Engineer: The target is a reactive intermediate/imine deaminase from Alphaproteobacteria: MSNSNVITTDRAPAAIGPYSQARVHGGLLFVSGQLPIDPLTGKISSDDPAEQVKQCLTNIQAIAEAAGTSMAHCLKTTVLVTDLSRFADINAAYGQMFTAPYPARATYQVGALPLNAQIEVEAVIAII

The starting binder is a nanobody: QVQLVESGGGLVQAGGSLRLSCAASGFTDSLFITAWFRRAPGKEREFVAAIYWKSGETFYTDSVKGRFTISRDHAKNTVSLQMNSLRPEDTAVYYCATRLRNDARIYWGQGTRVTVSA

Predicted structure:
């Protein structure tokens, strides 16, 4: 039996460390940073950052749906990248996953991400 | 409604071969990834092999590398698993699973039984 404040779904990568896929409080869903891991293989499937951001957002979508909400209620994203020179491709793929009104967003380059990922995305999503 | 239909399971002697097929239908989106899992008696379901539809890139669990080959047929929306040099420990119900490009859901078939006798 799962804790009602802890969200778990097999449609997104399992939590394999001291974190939850997402936590719920105060009408908000706090989604852990998603690596571009395919939940079927447990691996990062592409070296294309546009495909990686799409997989990150697909994982977030699965977690939102498990919590009874959707990407349409997303309030905030943070997009971590290892190579901002690819921003145009990343941004185009990101945009396909949302419709207006868009979430608030921060995007910035980091030195490294786990599993040598090029992209990680975390999100805060309203629960209606 | 998305449907996955597995076929090709059966009884085979160790060292033999079987070819499993998974045909997908009932969708307007495009196929993104199709994978095979298996469940042996008394064990949890485990990953076997996967193929990405666009790139053709494949993944295999270590115990089947060199013996199993996964392939896709775009015209038939079918993924096949060629299983060669079968061993008794390959005995399991084999399930296919797929995700569509714009859908977070994982769709599962009902499984096909493979029995490898010594």
């Amino acid at each position: 039996m799962s804790n009602s404040n802890v969200i778990t779904t097999d449609r997104a990568p399992a939590a394999i460390g001291p974190y939850s896929q997402a936590r719920v409080h105060g009408g908000l869903l706090f989604v852990s940073g998603q690596l571009p891991i395919d939940p079927l293989t447990g691996k990062i499937s592409s070296d294309d950052p546009a495909e990686q951001v799409k997989q990150c957002l697909t994982n977030i979508q699965a977690i939102a749906e498990a919590a009874g909400t959707s990407m349409a209620h997303c309030l905030k994203t943070t997009v971590l990248v290892t190579d901002l020179s690819r921003f145009a491709d990343i941004n185009a793929a990101y945009g396909q996953m949302f419709t207006a009104p868009y979430p608030a967003r921060a995007t910035y380059q980091v030195g490294a991400l786990p599993l040598n990922a090029q992209i990680e995305v975390e999100a805060v999503i309203a629960i209606i | 409604q998305v449907q996955l239909v597995e076929s090709g399971g059966g009884l085979v002697q160790a060292g033999g071969s079987l070819r499993l097929s998974c045909a997908a239908s009932g969708f307007t989106d495009s196929l993104f990834i199709t994978a095979w899992f298996r469940r042996a008696p008394g064990k949890e379901r485990e990953f076997v092999a996967a193929i990405y539809w666009k790139s053709g890139e494949t993944f295999y669990t270590d115990s089947v590398k060199g013996r199993f080959t996964i392939s896709r047929d775009h015209a038939k929306n079918t993924v096949s698993l060629q299983m060669n040099s079968l061993r008794p420990e390959d005995t399991a119900v084999y399930y296919c699973a797929t995700r569509l490009r714009n859908d977070a859901r994982i769709y599962w078939g009902q499984g096909t039984r493979v029995t490898v006798s010594a």

How does it sit?

Analyst: All structures and binding outcomes here are computed predictions, not measurements. Numbering is sequential along each chain and follows no antibody scheme.

Binder I33 in CDR1 and framework F37 rest against target L40, with framework F47 against target T41. CDR2 meets target loop residues D38, K43 and S45. CDR3 forms salt bridges with target D38 and E51, and lies across a helix and nearby loop residues.

Engineer: True or false: with F59W in CDR2, the binder no longer binds as well as our reference, the starting design.

Analyst: True, it is predicted to bind less well. F59 lies against target K43, while the mutant has no reliable pose. The larger ring may not fit there.

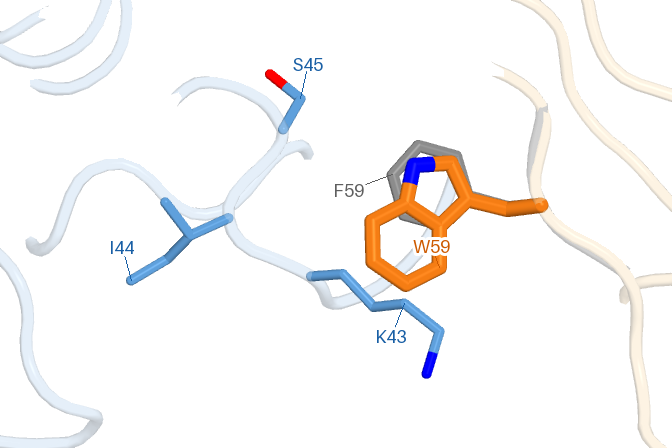
F59W overlaid on the reference pose, with the old side chain gray, the new one orange, and target K43, I44 and S45 blue. Here and below, any dashes link polar atoms that lie close in one sampled model; some don't hold up in repeat predictions, and the text doesn't count them.

Engineer: Categorise I106D in CDR3: affinity-enhancing, affinity-reducing or affinity-neutral.

Analyst: Affinity-reducing, by prediction. I106 nestles against target R11 and L40. The mutant's placement is uncertain, but aspartate presumably loses nonpolar packing that the nearby arginine's charge cannot replace.

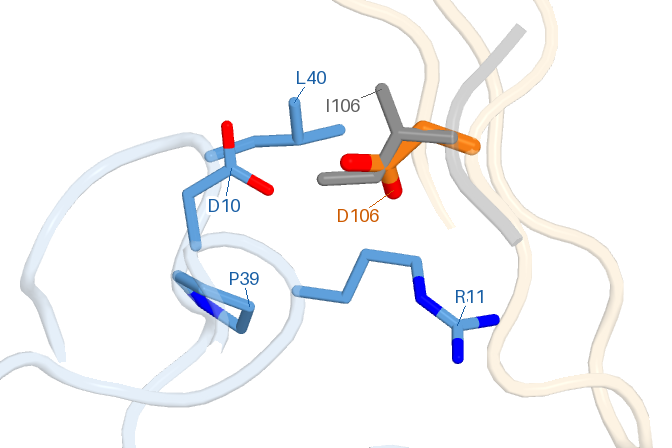
I106D with target D10, R11, P39 and L40.

Engineer: Does R99T in CDR3 favour binding or disfavour it?

Analyst: It is predicted to disfavour it. R99 makes a salt bridge with target D38 and a hydrogen bond to target Q55. Short, neutral threonine probably replaces neither, and no dependable pose emerges.

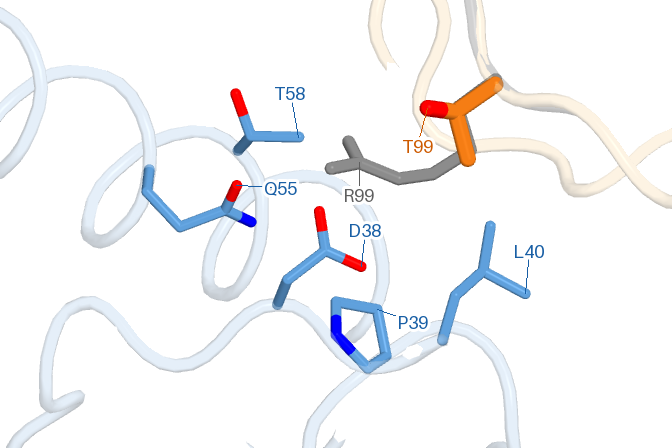
R99T overlaid on the reference pose, with target D38, L40 and Q55.

Engineer: Sort R101N in CDR3 into one of three bins: stronger binder, weaker binder or no change.

Analyst: Weaker binder, as modelled, with no settled pose. R101 pairs with target E51, though it also sits near positive target K54. The salt bridge seems to be worth more than relief from that repulsion.

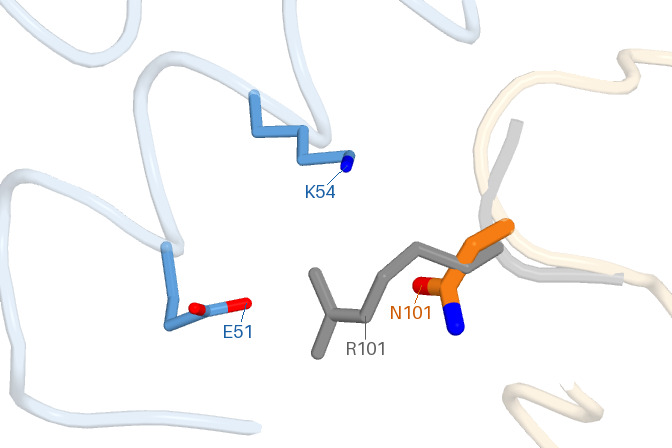
R101N overlaid on the reference pose, with target E51 and K54.

Engineer: How does D103R in CDR3 change affinity?

Analyst: It is predicted to raise it, so this mutant becomes the reference. D103 has no consistent contact, arginine only grazes target T58, and binder Y52 loses its hydrogen bond to target S45. These contacts do not explain the gain.

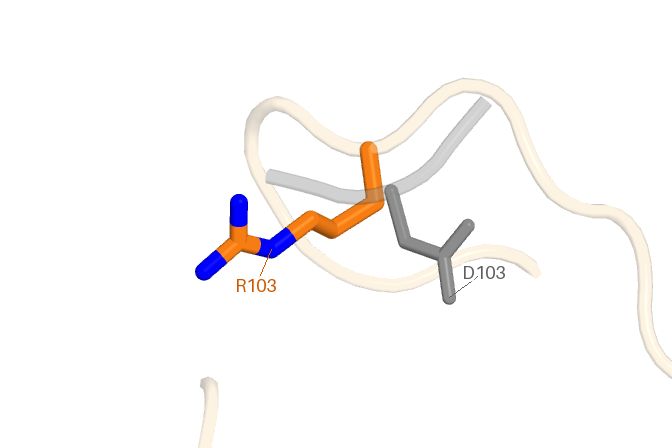
D103R, with no target residue close enough to be drawn.

Engineer: Will R99E let the binder engage the target more strongly?

Analyst: No, far less strongly, by prediction. The reference's R99 holds target D38 and Q55, whereas the mutant cannot be placed reliably. Glutamate would face an aspartate, probably turning attraction into repulsion.

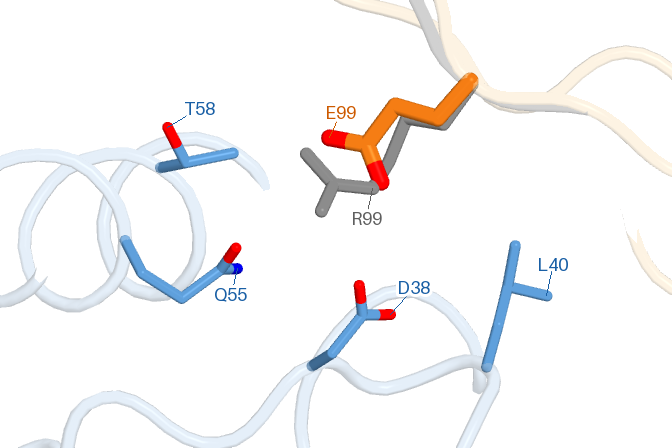
R99E overlaid on the reference pose, with target D38, L40, Q55 and T58.

Engineer: True or false: with A104N in CDR3, the binder no longer binds as well as the reference.

Analyst: True, its predicted binding is much weaker. A104 tucks against T58, Q61 and A62 on the target helix. Asparagine gives no convincing pose, perhaps because that spot has little room beyond a methyl group.

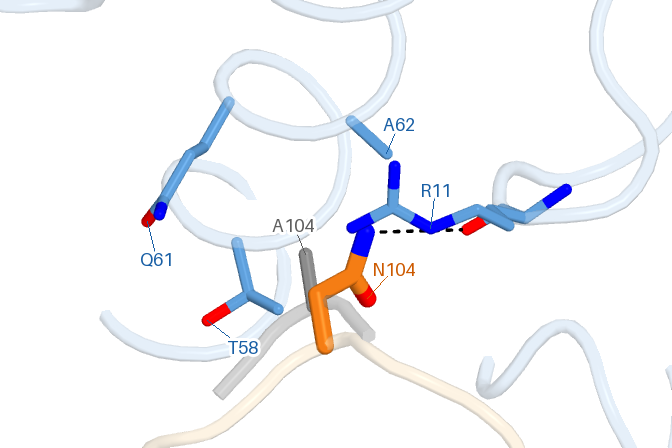
A104N with target R11, T58, Q61 and A62.

Engineer: Is A104L affinity-enhancing, affinity-reducing or affinity-neutral?

Analyst: Strongly affinity-reducing, as computed. Alanine's close fit on the helix again gives way to an uncertain pose. Polar and nonpolar replacements both fare badly, suggesting that size is the problem.

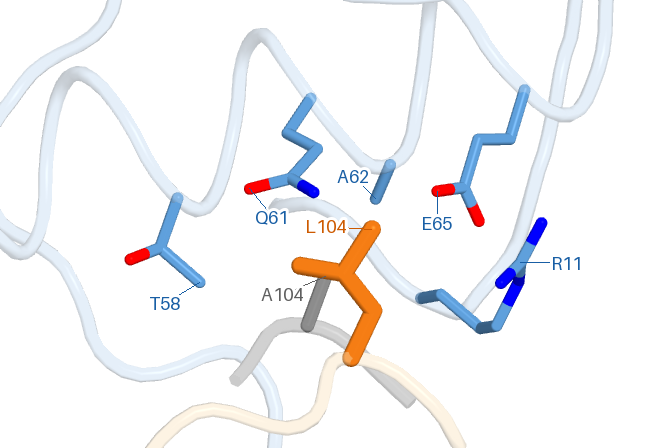
A104L with target R11, T58, Q61, A62 and E65.

Engineer: Does N102H in CDR3 favour binding or disfavour it?

Analyst: It heavily disfavours predicted binding. In this reference, N102 only brushes target K54, T58 and M97, and the mutant has no trustworthy pose. The ring may be too bulky, though such light contacts hardly explain so large a drop.

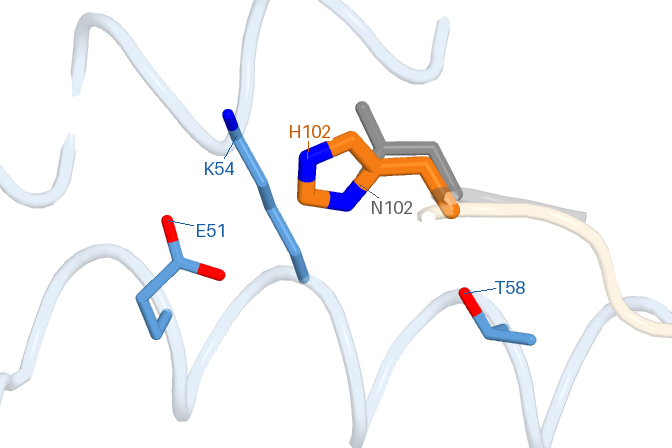
N102H with target E51, K54 and T58.

Engineer: Which bin for E57K in CDR2: stronger binder, weaker binder or no change?

Analyst: A much stronger binder, by prediction, and the new reference, keeping D103R. Glutamate scarcely reaches target S45, whereas lysine hydrogen-bonds to its backbone. Lysine can donate to a carbonyl oxygen and a carboxylate cannot, which plausibly contributes to the gain.

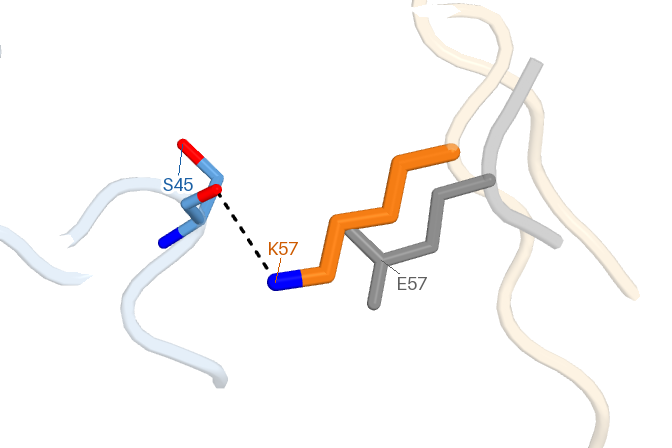
E57K with target S45.

Engineer: How does N102R change affinity?

Analyst: It is expected to lower it sharply. N102 now rests against target M97, while the mutant finds no clear placement. A long, charged side chain may be hard to accommodate beside that methionine.

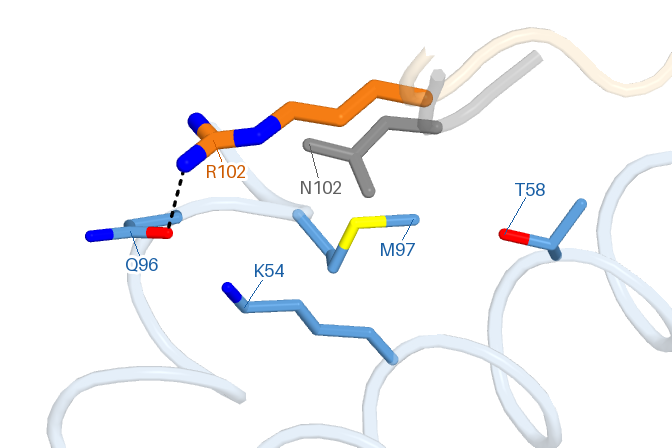
N102R with target K54, T58, Q96 and M97.

Engineer: Will Y52R in CDR2 let the binder engage more strongly?

Analyst: No, much less strongly, as modelled. Y52 hydrogen-bonds to target D38 and lies against both it and target S45. Arginine could in principle pair with aspartate, yet gives no reliable pose, so tyrosine's ring and hydroxyl probably fit better.

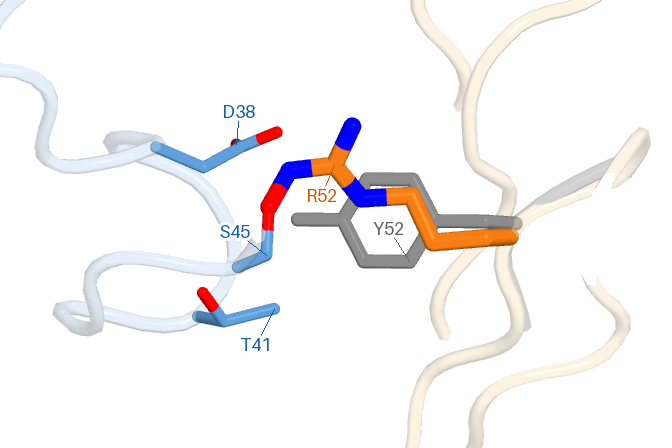
Y52R with target D38, T41 and S45.

Engineer: True or false: with N102Y, binding falls short of the reference.

Analyst: True, it is predicted to bind less well. Asparagine's contact with target M97 is exchanged for packing and a hydrogen bond with target K54. The new bond brings no net benefit, perhaps because this position again accommodates bulk poorly.

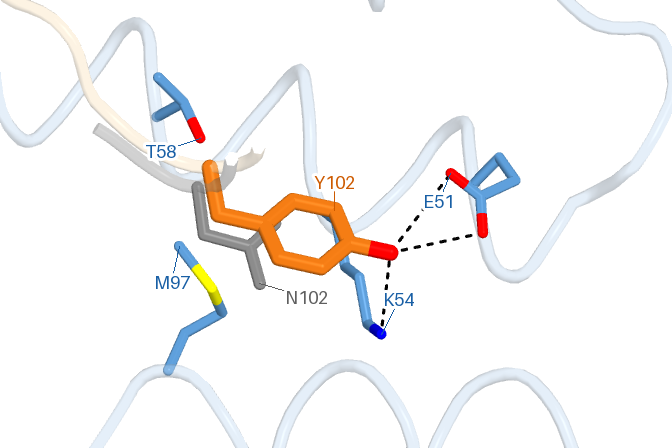
N102Y with target E51, K54, T58 and M97.

Engineer: Categorise I33L in CDR1: enhancing, reducing or neutral for affinity.

Analyst: It greatly reduces predicted affinity. Leucine keeps isoleucine's contact with target L40 and adds target T41, while binder R99 also settles against L40. The contacts leave the loss unexplained, though the different branching may matter.

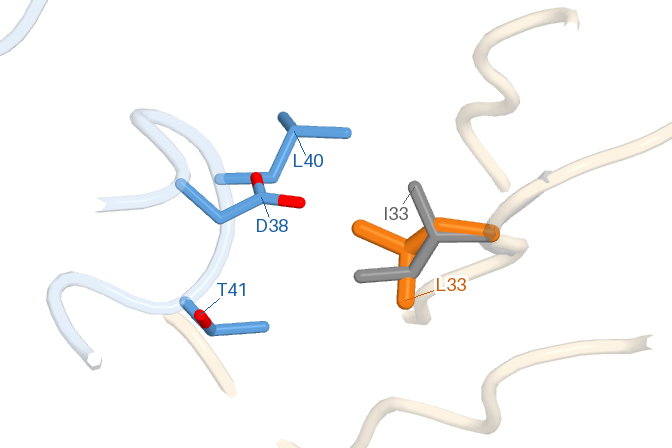
I33L with target D38, L40 and T41.

Engineer: Does I106P favour binding or disfavour it?

Analyst: It disfavours it, by prediction. Proline keeps the contact with target R11 but gives up target L40. Binder I33 also loses L40, and binder A104 loses target Q61, suggesting that the short, rigid residue shifts how the nanobody sits.

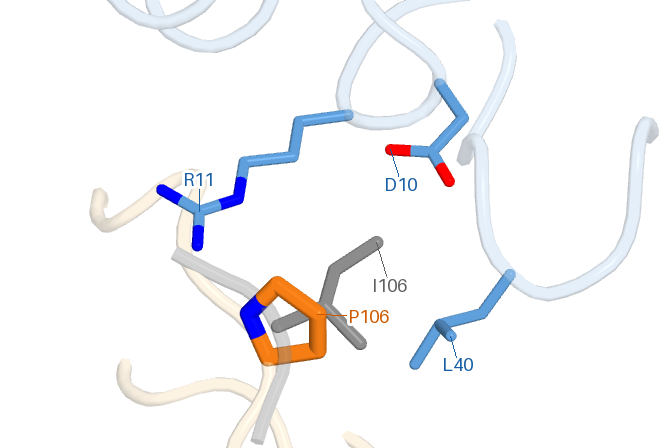
I106P with target D10, R11 and L40.

Engineer: Sort F59E: stronger binder, weaker binder or no change.

Analyst: Stronger binder, as computed, so the substitution joins the reference. Where phenylalanine simply leans on target K43, glutamate forms a salt bridge with it and lies against target T41. An opposite charge seems to suit that lysine better than either aromatic ring.

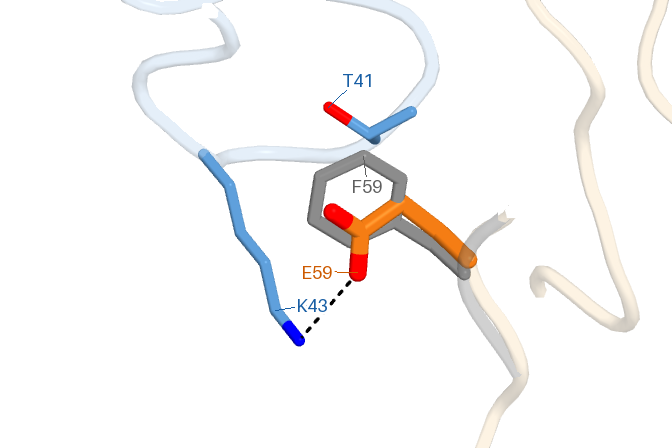
F59E with target T41 and K43.

Engineer: How does R99N change affinity?

Analyst: It is predicted to lower it greatly, leaving no dependable pose. R99 still links to target D38 and Q55 in the reference. Asparagine can form hydrogen bonds, but arginine's reach and charge appear to be needed.

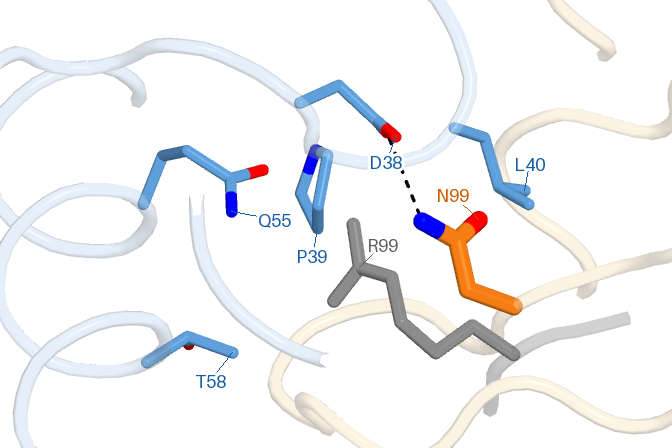
R99N with target D38, L40, Q55 and T58.

Engineer: Will R99G let the binder engage more strongly?

Analyst: No, far less strongly, by prediction. The salt bridge to target D38 and hydrogen bond to target Q55 disappear, leaving a faint touch on target L40. As with the other substitutions here, losing those bonds is the likely cause.

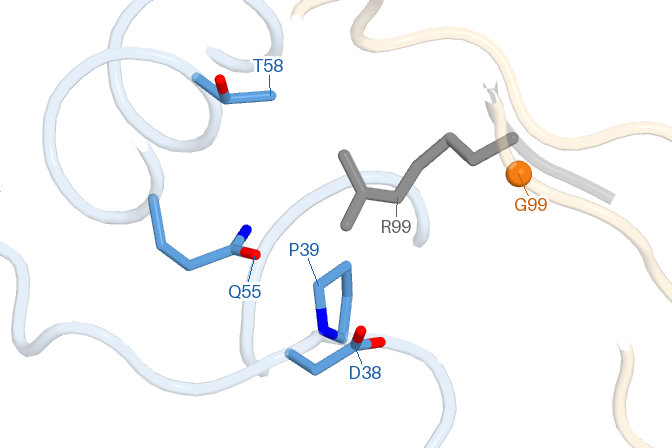
R99G with target D38, P39, Q55 and T58.

Engineer: Which design ranks highest overall?

Analyst: The mutant carrying E57K, F59E and D103R, which is predicted to bind far better than the start: QVQLVESGGGLVQAGGSLRLSCAASGFTDSLFITAWFRRAPGKEREFVAAIYWKSGKTEYTDSVKGRFTISRDHAKNTVSLQMNSLRPEDTAVYYCATRLRNRARIYWGQGTRVTVSA

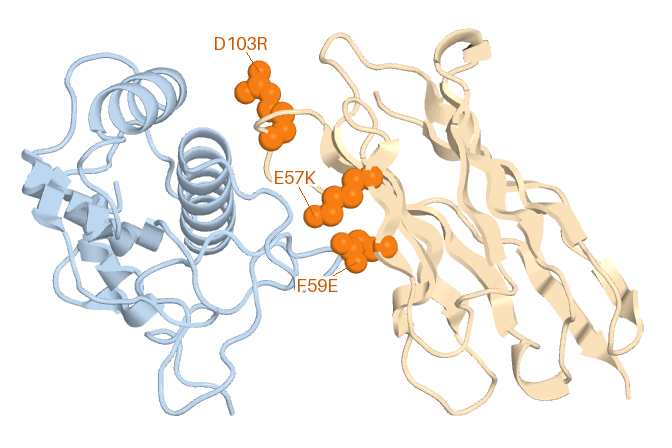
The whole final complex, with the target pale blue, the binder pale orange and the side chains that differ from the start as orange spheres.

Engineer: What does this target want from a binder?

Analyst: The predictions favour matched charges: binder R99 against target D38, binder R101 against target E51, and binder E59 against target K43. They also favour lysine at binder position 57, bonding to the backbone of target S45, and tyrosine at 52, beside target D38. Arginine is preferred to aspartate at binder position 103, for unclear reasons.

Around target L40, they favour nonpolar packing, with isoleucine at binder positions 33 and 106. Framework F37 and F47 also contact that loop, though no mutant tests them. Against the target's helices, compact binder residues fare best: alanine at 104 and asparagine at 102.

The predictions argue against replacing binder R99, enlarging 102 or 104, and putting aspartate or proline at 106. They also disfavour F59W, R101N, Y52R and even the conservative I33L, which shows that added contact alone need not improve predicted binding.